# Substitutions in a minibinder designed against a Desulfoluna redox-active protein

The target is a redox-active protein (C_GCAxxG_C_C) from Desulfoluna.

Target sequence: MAVSKDEVIKELKGAARQGRISCALALSTAFRCGVTPGEAGTCLDEQGIRIESCQLGLFGYGPGKQKRIQMPETISGEVADWMADRAEAHGHITCSEIFAKAKEDGLSRALLAGACEKTGVKIRACQLGAFF

Starting binder sequence: GSGSSEEEKEIMNEIIELLADFLDLKDLGEDTEELEKKIGKKLLKVDLEYAKEVAKYAFDEDAAEEIKKIYEKYKEEEEAS

The predicted pose of the binder on its target:
């Protein structure tokens, strides 16, 4: 059961430190509050809390909010086909699609994002709204 | 929410932050012993299966398995001392 917006804000502020919150902690807080990542992200934006440590390595590392991309040595045919299918259908792959694929196949979220980087497939639509 | 519920939420937040640090050190091949003990101690204050579910949602299935491994190791170290 979802809690009130005021409670979500309270929980996110309690989890944040110095105006920053990790992607993982923002997601876990959303889960505990029964709200979507998007709803949590909206609250974070309203409160001026910055998201860091993107699990896909796309932002939030170091003083410049830099990337930390993990480049896979090889890309399986199945992953390559999946990436091509999603890119053909939508022109990109979303953060949530990467999370879902990693979960379904027991793969690393960061390595899937790295596969996208290596092949030039654009990643869009951060679940928390940090990028579109 | 109530006061005791607030403490459990704080402990879960701490576990998630420590787990993120643990996973980073593990990827670097660094010593994780201190973090494992901190996480294990906190896991005794929350429901283990719930902590695994939260870790799976926040990170992935491997993180949930690490939670289980850390809990068992911490219990064994407590019994040995």
């Amino acid at each position: 059961m979802a809690v009130s917006k005021d409670e979500v804000i309270k929980e996110l502020k309690g989890a944040a430190r110095q105006g920053r919150i990790s992607c993982a902690l923002a997601l876990s807080t959303a889960f505990r509050c029964g709200v979507t990542p998007g709803e949590a992200g909206t609250c974070l934006d309203e409160q001026g809390i910055r998201i860091e440590s993107c699990q896909l390595g796309l932002f939030g590392y170091g003083p410049g909010k830099q990337k930390r991309i993990q480049m896979p040595e090889t890309i399986s045919g199945e992953v390559a086909d999946w990436m091509a299918d999603r890119a053909e259908a939508h022109g990109h792959i979303t953060c949530s699609e990467i999370f879902a694929k990693a979960k379904e196949d027991g793969l690393s979220r960061a390595l899937l994002a790295g596969a996208c980087e290596k092949t030039g497939v654009k990643i869009r639509a951060c679940q928390l709204g940090a990028f579109f | 929410g109530s006061g005791s519920s607030e403490e459990e939420k704080e402990i879960m937040n701490e576990i998630i932050e420590l787990l993120a640090d643990f996973l980073d050190l593990k990827d670097l091949g660094e010593d994780t012993e201190e973090l494992e003990k901190k996480i294990g101690k906190k896991l005794l204050k929350v429901d283990l299966e719930y902590a695994k579910e939260v870790a799976k949602y926040a990170f992935d299935e491997d993180a949930a398995e690490e939670i289980k491994k850390i809990y068992e190791k911490y219990k064994e170290e407590e019994e040995a001392s």

All structures and binding outcomes described here come from computational prediction, and none is a measurement.

## Variant 1: Glu53→Ala, Val54→Pro, Ala58→Gly

All three substitutions lie in binder helix 3. Glu53 touches target Phe31, Val54 meets target Ser28 and Phe31, and Ala58 rests against target Ala24 and Ser28, with backbone hydrogen bonds to target Gln55 and Arg109.

The calculation disfavors the variant, so the starting design remains the current lead. No reliable binding geometry emerges. Proline and glycine both tend to weaken helices and may unsettle this contact surface.

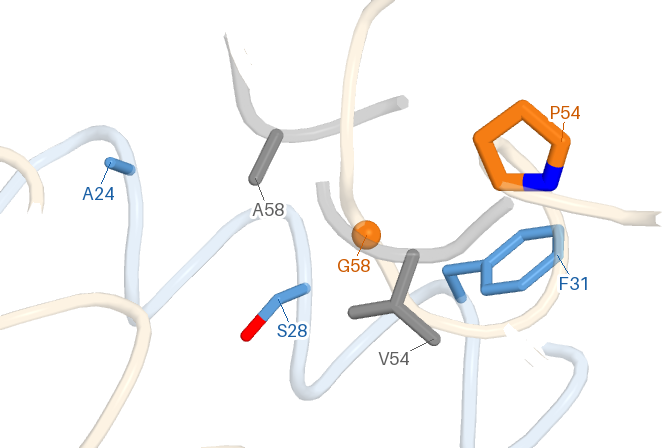
Ala58→Gly and Val54→Pro overlaid on the earlier pose near target Ala24, Ser28 and Phe31, with old side chains gray, new ones orange and target residues blue. Dashes in these pictures mark polar contacts in a single prediction; a bond that most other predictions lack is treated as absent in the text.

## Variant 2: Glu6→Ala, Tyr50→Gln, Phe59→Lys

Binder Glu6, in helix 1, sits near the like-charged target Glu11. In helix 3, Tyr50 lies against target Arg32, while Phe59 touches target Ala24 and hydrogen-bonds through its backbone to target Arg109.

The set is predicted to destabilize the complex, and the binder's placement becomes uncertain. Losing aromatic surface and bringing a lysine near Arg109 may outweigh any relief of repulsion at position 6.

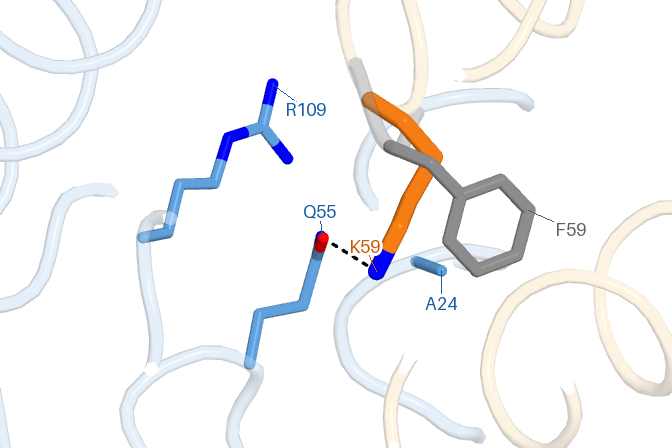
Phe59→Lys with target Ala24, Gln55 and Arg109.

## Variant 3: Gly1→Arg, Ala58→Tyr

Gly1, at the binder's N-terminus, has no persistent contact with the target. Ala58 holds its methyl group against target Ala24 and Ser28.

This pair is disfavored by the calculation and yields no dependable pose. A tyrosine ring is probably too large where the binder backbone approaches the target so closely, although the substitution is not tested alone.

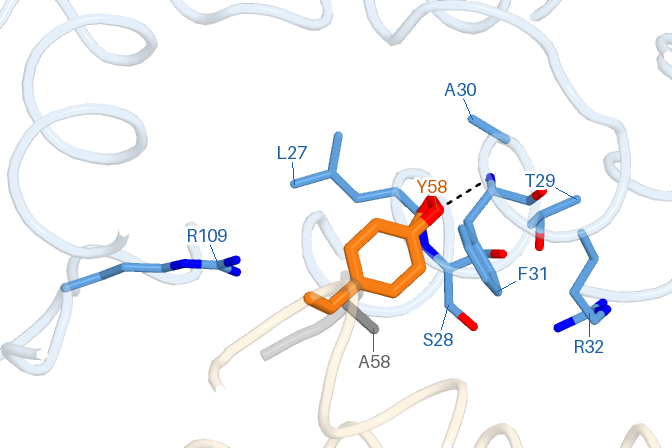
Ala58→Tyr with target residues including Leu27, Ser28, Phe31 and Arg109.

## Variant 4: Asn13→Trp, Glu17→Tyr, Tyr57→Ser

Binder Asn13 and Glu17 both touch target Leu25 and hydrogen-bond to target Arg32 and Ser22, respectively. Binder Tyr57 contacts target Leu27 and Phe31, with a backbone hydrogen bond to target Arg109.

Together the substitutions are predicted to destabilize the complex. The new contacts cannot be assigned with confidence. Two bulky aromatics may crowd helix 1 against Leu25, and the effect of Ser57 cannot be separated from theirs.

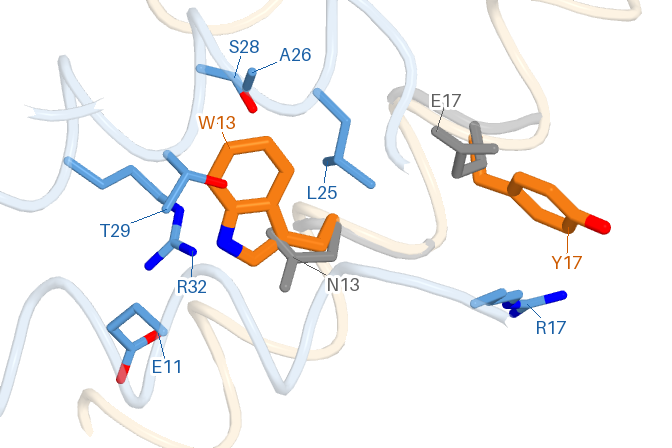
Asn13→Trp and Glu17→Tyr overlaid on the earlier pose near target Leu25, Ser28 and Arg32.

## Variant 5: Glu6→Arg, Asn13→Trp

The first substitution reverses the binder's charge near target Glu11. The second replaces the small amide that touches target Leu25 and hydrogen-bonds to target Arg32.

The calculation disfavors the combination and does not settle on a binding mode. Trp13 is shared with the previous variant, which suggests, without proving, that an indole fits poorly here.

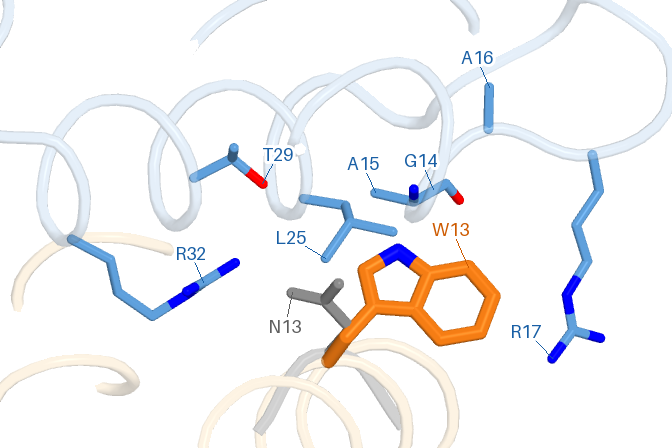
Asn13→Trp overlaid on the earlier pose near target Ala15, Leu25 and Arg32.

## Variant 6: Gly3→Asn, Val54→Leu

Gly3, at the start of binder helix 1, makes no lasting target contact. Val54 lies against target Ser28 and Phe31.

The variant is favored by the calculation and becomes the current lead. Asn3 stays clear of the target, while Leu54 contacts Phe31. Leucine reaches farther than valine and suits a helix better, making it the more plausible source of the gain, though neither substitution is isolated.

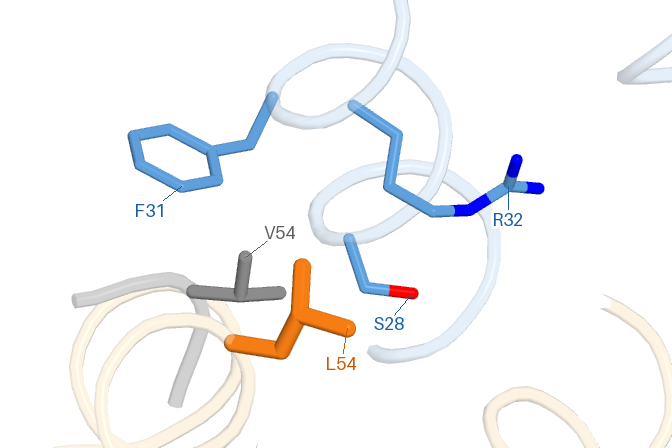
Val54→Leu with target Ser28, Phe31 and Arg32.

## Variant 7: Lys9→Arg, Ile16→Ser

Binder Lys9 forms a salt bridge with target Glu11 and lies alongside the like-charged target Arg32. Binder Ile16 nestles among target Ala24, Leu25 and Ser28.

A large destabilization of the complex is predicted, with no trustworthy pose. Serine would leave this mostly nonpolar patch poorly covered, and a bulkier cation beside Arg32 could add to the cost.

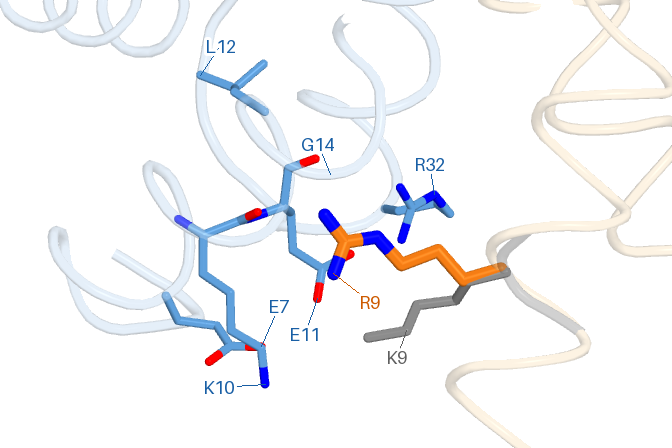
Lys9→Arg overlaid on the earlier pose near target Glu7, Glu11 and Arg32.

## Variant 8: Glu10→Asp, Leu54→Arg

Binder Glu10 only grazes target Gly14, whereas Leu54 leans on the ring of target Phe31.

The calculation disfavors this variant, and its docking is unresolved. Arg54 would put a positive charge at a hydrophobic contact close to target Arg32, a likelier liability than the shorter acid at position 10.

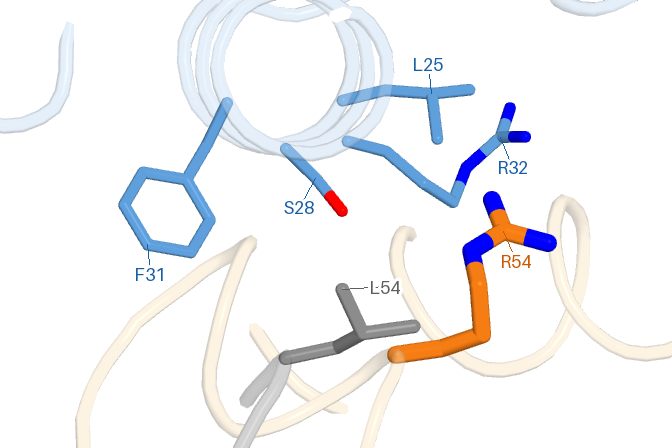
Leu54→Arg with target Leu25, Ser28, Phe31 and Arg32.

## Variant 9: Glu17→Gln, Ala58→Lys, Phe59→Glu

Binder Glu17 hydrogen-bonds to target Ser22 and touches target Leu25. Ala58 contacts target Ala24 and Ser28, and Phe59 also meets Ala24. Their backbones bond to target Gln55 and Arg109, respectively.

These substitutions are strongly disfavored by the calculation. No credible arrangement of the chains is found. Charged side chains at 58 and 59 would probably be costly to bury where helix 3 fits tightly against the target.

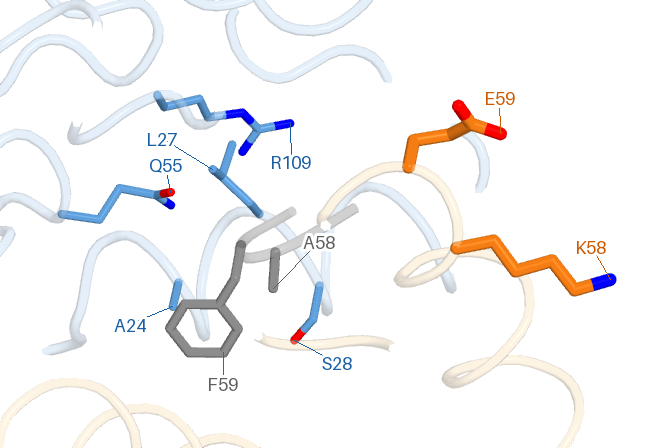
Ala58→Lys and Phe59→Glu overlaid on the earlier pose near target Ala24, Ser28, Gln55 and Arg109.

## Variant 10: Tyr57→Ala

In the current lead, binder Tyr57 spans target Leu27 and Phe31.

This single substitution is predicted to stabilize the complex substantially, and the variant becomes the current lead. Ala57 keeps the Phe31 contact and gives up Leu27. The remaining contact does not itself explain the gain. Removing the ring may let helix 3 seat more comfortably, and alanine also supports helix formation.

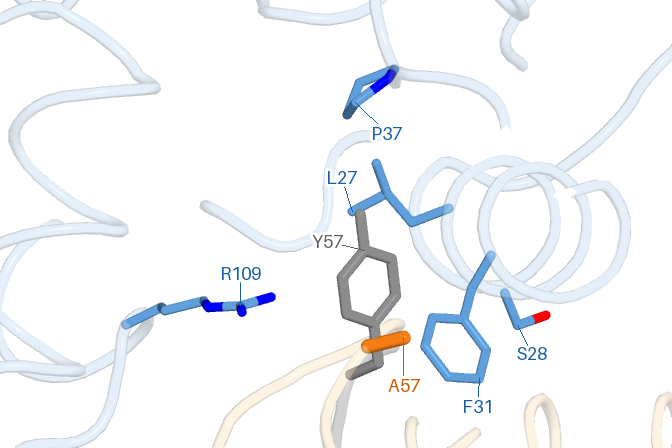
Tyr57→Ala with target Leu27, Ser28, Phe31, Pro37 and Arg109.

## Variant 11: Phe59→Tyr

The substitution adds a hydroxyl to binder Phe59, which touches target Ala24 and makes a backbone hydrogen bond to target Arg109.

Tyrosine is disfavored by the calculation. It retains both interactions, but a distant salt bridge between binder Glu10 and target Arg17 disappears. The local contacts offer no clear explanation, although the hydroxyl may lose hydration without gaining a partner.

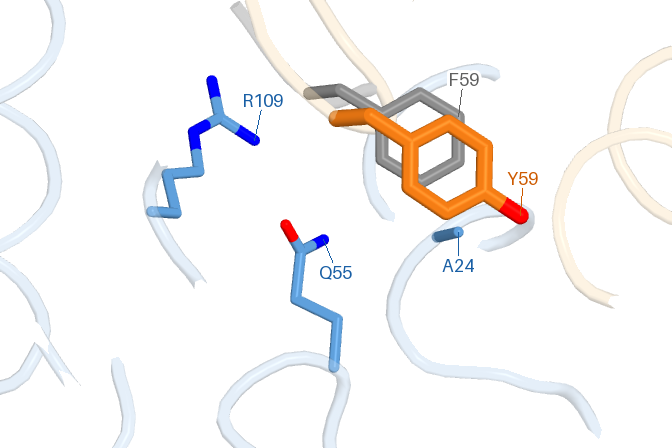
Phe59→Tyr with target Ala24, Gln55 and Arg109.

## Variant 12: Lys9→Arg, Glu53→Pro, Leu54→Ala

Binder Lys9 pairs with target Glu11 near target Arg32. Glu53 touches target Phe31, and Leu54 now reaches target Ser28, Phe31 and Arg32.

The variant is predicted to destabilize the complex severely. Arg9 preserves the salt bridge and presses against Arg32, and Pro53 still meets Phe31, but Ala54 only skims Ser28 and Phe31. Lost hydrophobic contact and a proline within helix 3 probably both contribute.

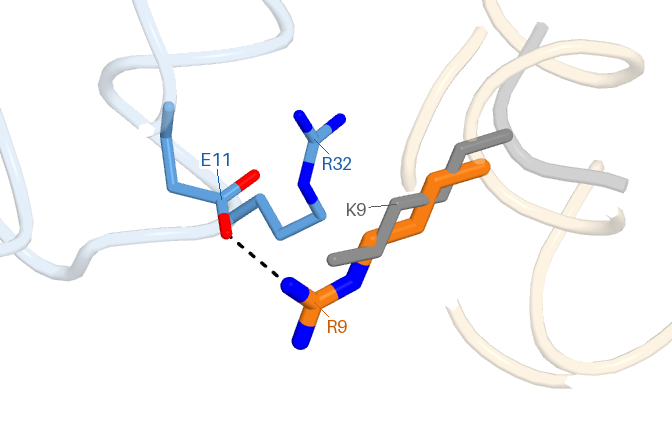
Lys9→Arg with target Glu11 and Arg32.

## Variant 13: Phe59→Met, Asp62→Gly

Binder Phe59 contacts target Ala24, with its backbone bonded to target Arg109. Asp62, in helix 4, brushes target Gly106 and Ser108.

The calculation is essentially neutral, and the current lead is retained. Met59 lies against Arg109 in place of the earlier interactions, and Gly62 loses touch with the target. Binder Ala58 gains contact with target Ser28, and binder Asp60 forms a salt bridge with Arg109, which may offset the losses.

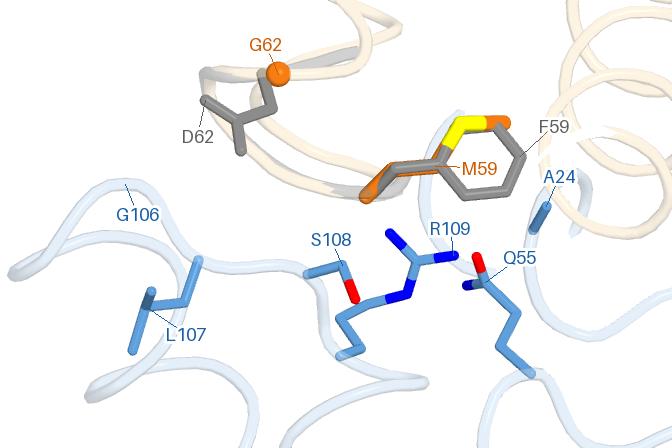
Phe59→Met and Asp62→Gly with target Ala24, Gln55, Gly106, Ser108 and Arg109.

## Variant 14: Glu53→Met, Leu54→Gln

Both binder residues contact target Phe31, and Leu54 extends to target Ser28 and Arg32 as well.

The calculation strongly disfavors the pair. Met53 maintains contact with Phe31, whereas Gln54 makes only glancing contact with the former partners of leucine. Position 54 appears to need nonpolar bulk that a hydrophobic neighbor cannot supply in its place.

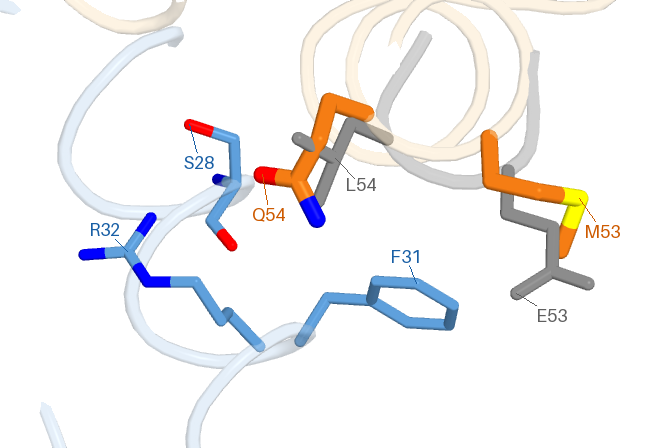
Leu54→Gln and Glu53→Met with target Ser28, Phe31 and Arg32.

## Variant 15: Asn13→Asp, Glu53→Gln, Asp60→Gly

Binder Asn13 touches target Leu25, and Glu53 touches target Phe31. Asp60, in the loop after helix 3, lies at the fringe of target Leu107, Ser108 and Arg109.

This combination is predicted to stabilize the complex and is carried forward as the current lead. Asp13 and Gln53 keep the same partners, while Gly60 has no regular contact, so the contacts leave the gain unexplained. Possible contributions include negative charge in the vicinity of target Arg32, a neutral amide beside Phe31 and an easier turn at glycine.

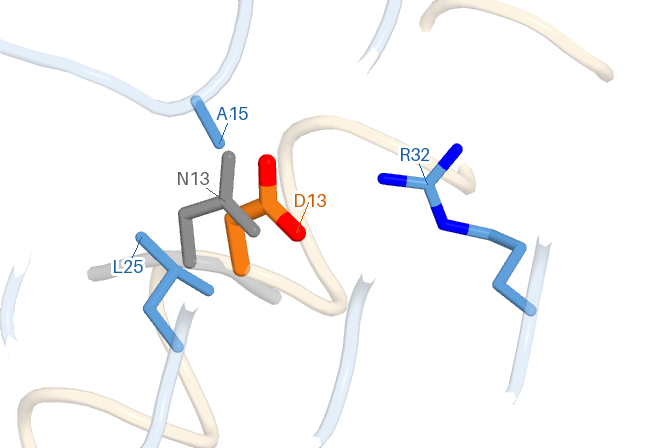
Asn13→Asp with target Ala15, Leu25 and Arg32.

## Variant 16: Asp24→Asn, Phe59→Tyr

Asp24, in binder helix 1, forms a salt bridge with target Arg68. Binder Phe59 contacts target Ala24 and Gln55 and keeps its backbone bond to target Arg109.

The prediction is a marked destabilization of the complex. Asn24 trades the salt bridge for a hydrogen bond to target Gln70, Tyr59 retains the contacts of phenylalanine, and the backbone of binder Ala58 gains a bond to Arg109. Tyr59 is disfavored on its own and probably contributes, but the contacts do not account for the size of the loss.

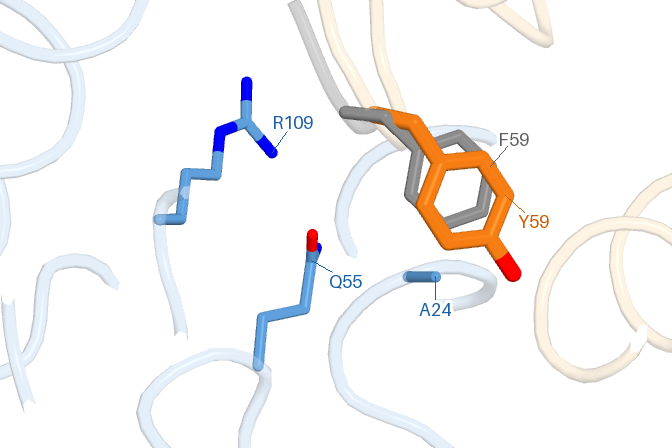
Phe59→Tyr with target Ala24, Gln55 and Arg109.

## Variant 17: Ile16→Val, Ala58→Leu

Binder Ile16 sits among target Ala24, Leu25 and Ser28. Ala58 also touches Ala24, and its backbone bonds to target Gln55.

The variant is disfavored by the calculation. Val16 keeps its partners, but Leu58 meets only Ser28 and the binder shifts. Binder Asp24 leaves target Arg68 for target Ala110, and binder Asp27 engages target Ser108. Contacts from binder Lys9 to target Arg32 and from binder Gln53 to target Phe31 are lost. The larger side chain at 58 may pry the binder out of position.

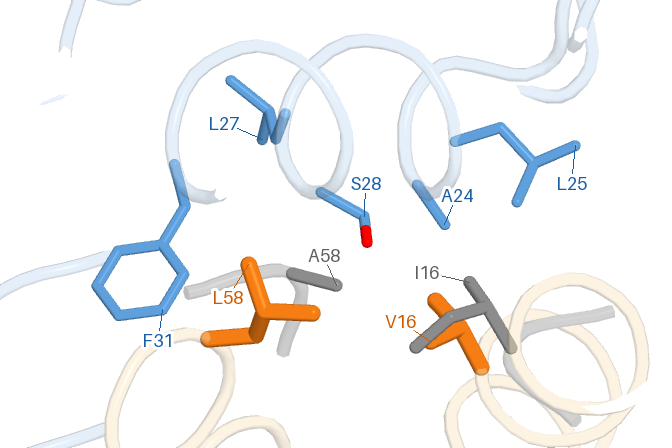
Ala58→Leu and Ile16→Val with target Ala24, Leu25, Leu27, Ser28 and Phe31.

## Variant 18: Asp24→Asn, Glu76→Ala

Binder Asp24 is paired with target Arg68, while Glu76, in helix 4, has no sustained target contact.

The calculation favors this variant, which becomes the current lead. Asn24 hydrogen-bonds to both target Arg68 and Gln70, and Ala76 stays off the interface. Binder Asp27 gains contact with target Leu111, and the Ala58 backbone bonds to target Arg109. An amide can both donate and accept hydrogen bonds, which may suit this loop, though Ala76 could help by stabilizing its helix. The comparison also points to Tyr59 as the likelier liability in variant 16.

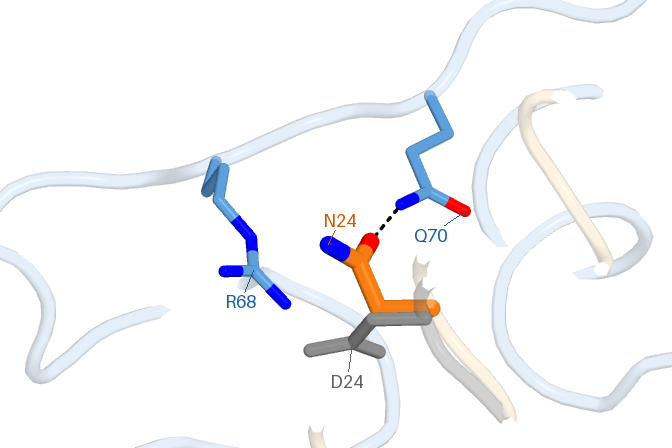
Asp24→Asn with target Arg68 and Gln70.

## Variant 19: Ile16→Val, Ala57→Met, Phe59→Trp

Binder Ile16 contacts target Ala24, Leu25 and Ser28, and Ala57 touches target Phe31. Phe59 meets target Ala24 and Gln55, with a backbone bond to target Arg109.

These substitutions are predicted to destabilize the complex greatly. The binder moves and Val16 loses Leu25, which binder Glu17 now touches. Met57 keeps Phe31 and adds a backbone bond to target Lys103, while Trp59 rests only against Arg109. Binder Asn24 exchanges target Arg68 and Gln70 for the backbones of target Gln55 and Ala110, and binder Asp27 loses its bond to target Ser108. Added bulk at 57 and 59 plausibly drives the displacement.

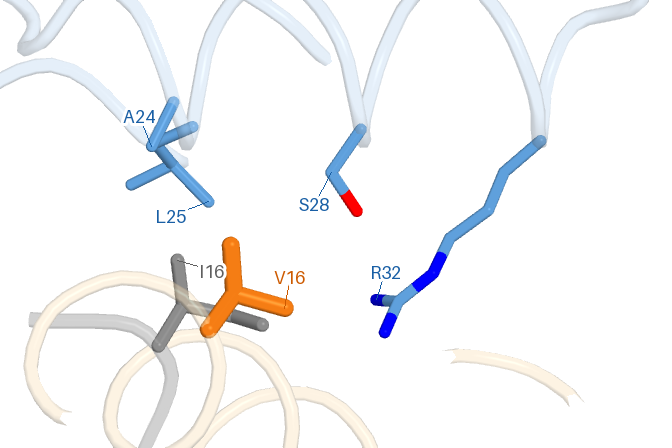
Ile16→Val with target Ala24, Leu25, Ser28 and Arg32.

## Final design and the preferences of the target

Variant 18 is the best design overall, strongly favored over the start by the calculation and with a confidently predicted interface. It carries Gly3→Asn, Asn13→Asp, Asp24→Asn, Glu53→Gln, Val54→Leu, Tyr57→Ala, Asp60→Gly and Glu76→Ala.

Final binder sequence: GSNSSEEEKEIMDEIIELLADFLNLKDLGEDTEELEKKIGKKLLKVDLEYAKQLAKAAFGEDAAEEIKKIYEKYKAEEEAS

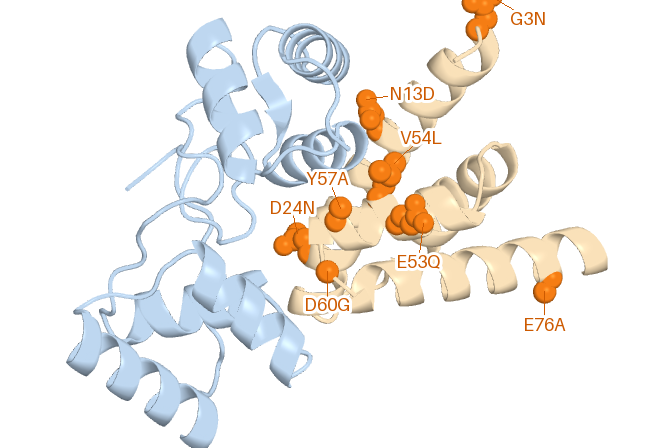
The final complex, with the target pale blue, the binder pale orange and side chains that differ from the start shown as orange spheres.

The predictions favor a closely fitted nonpolar center against the target helix running through Ala24, Leu25, Ser28 and Phe31. Binder Ile16 covers the first three, and Leu54 supplies hydrophobic bulk against Phe31 and Arg32, flanked by Tyr50 and Gln53. Alanine is preferred at 57, the only isolated improvement, and at 58, where the backbone bonds to target Gln55 and Arg109. Phenylalanine suits position 59, with methionine tolerated in one combination.

Around this center, the favored design uses polar side chains: binder Lys9 pairs with target Glu11, Asp13 sits beside target Leu25, Glu17 bonds to target Ser22, Asn24 to target Arg68 and Gln70, and Asp27 to target Ser108.

The predictions argue against tyrosine at binder positions 57 and 59. Less certainly, because the substitutions come in groups, they also disfavor large residues at 13 and 58, tryptophan or a charge at 59, arginine at 9, smaller residues at 16, small or polar residues at 54, and proline in helix 3.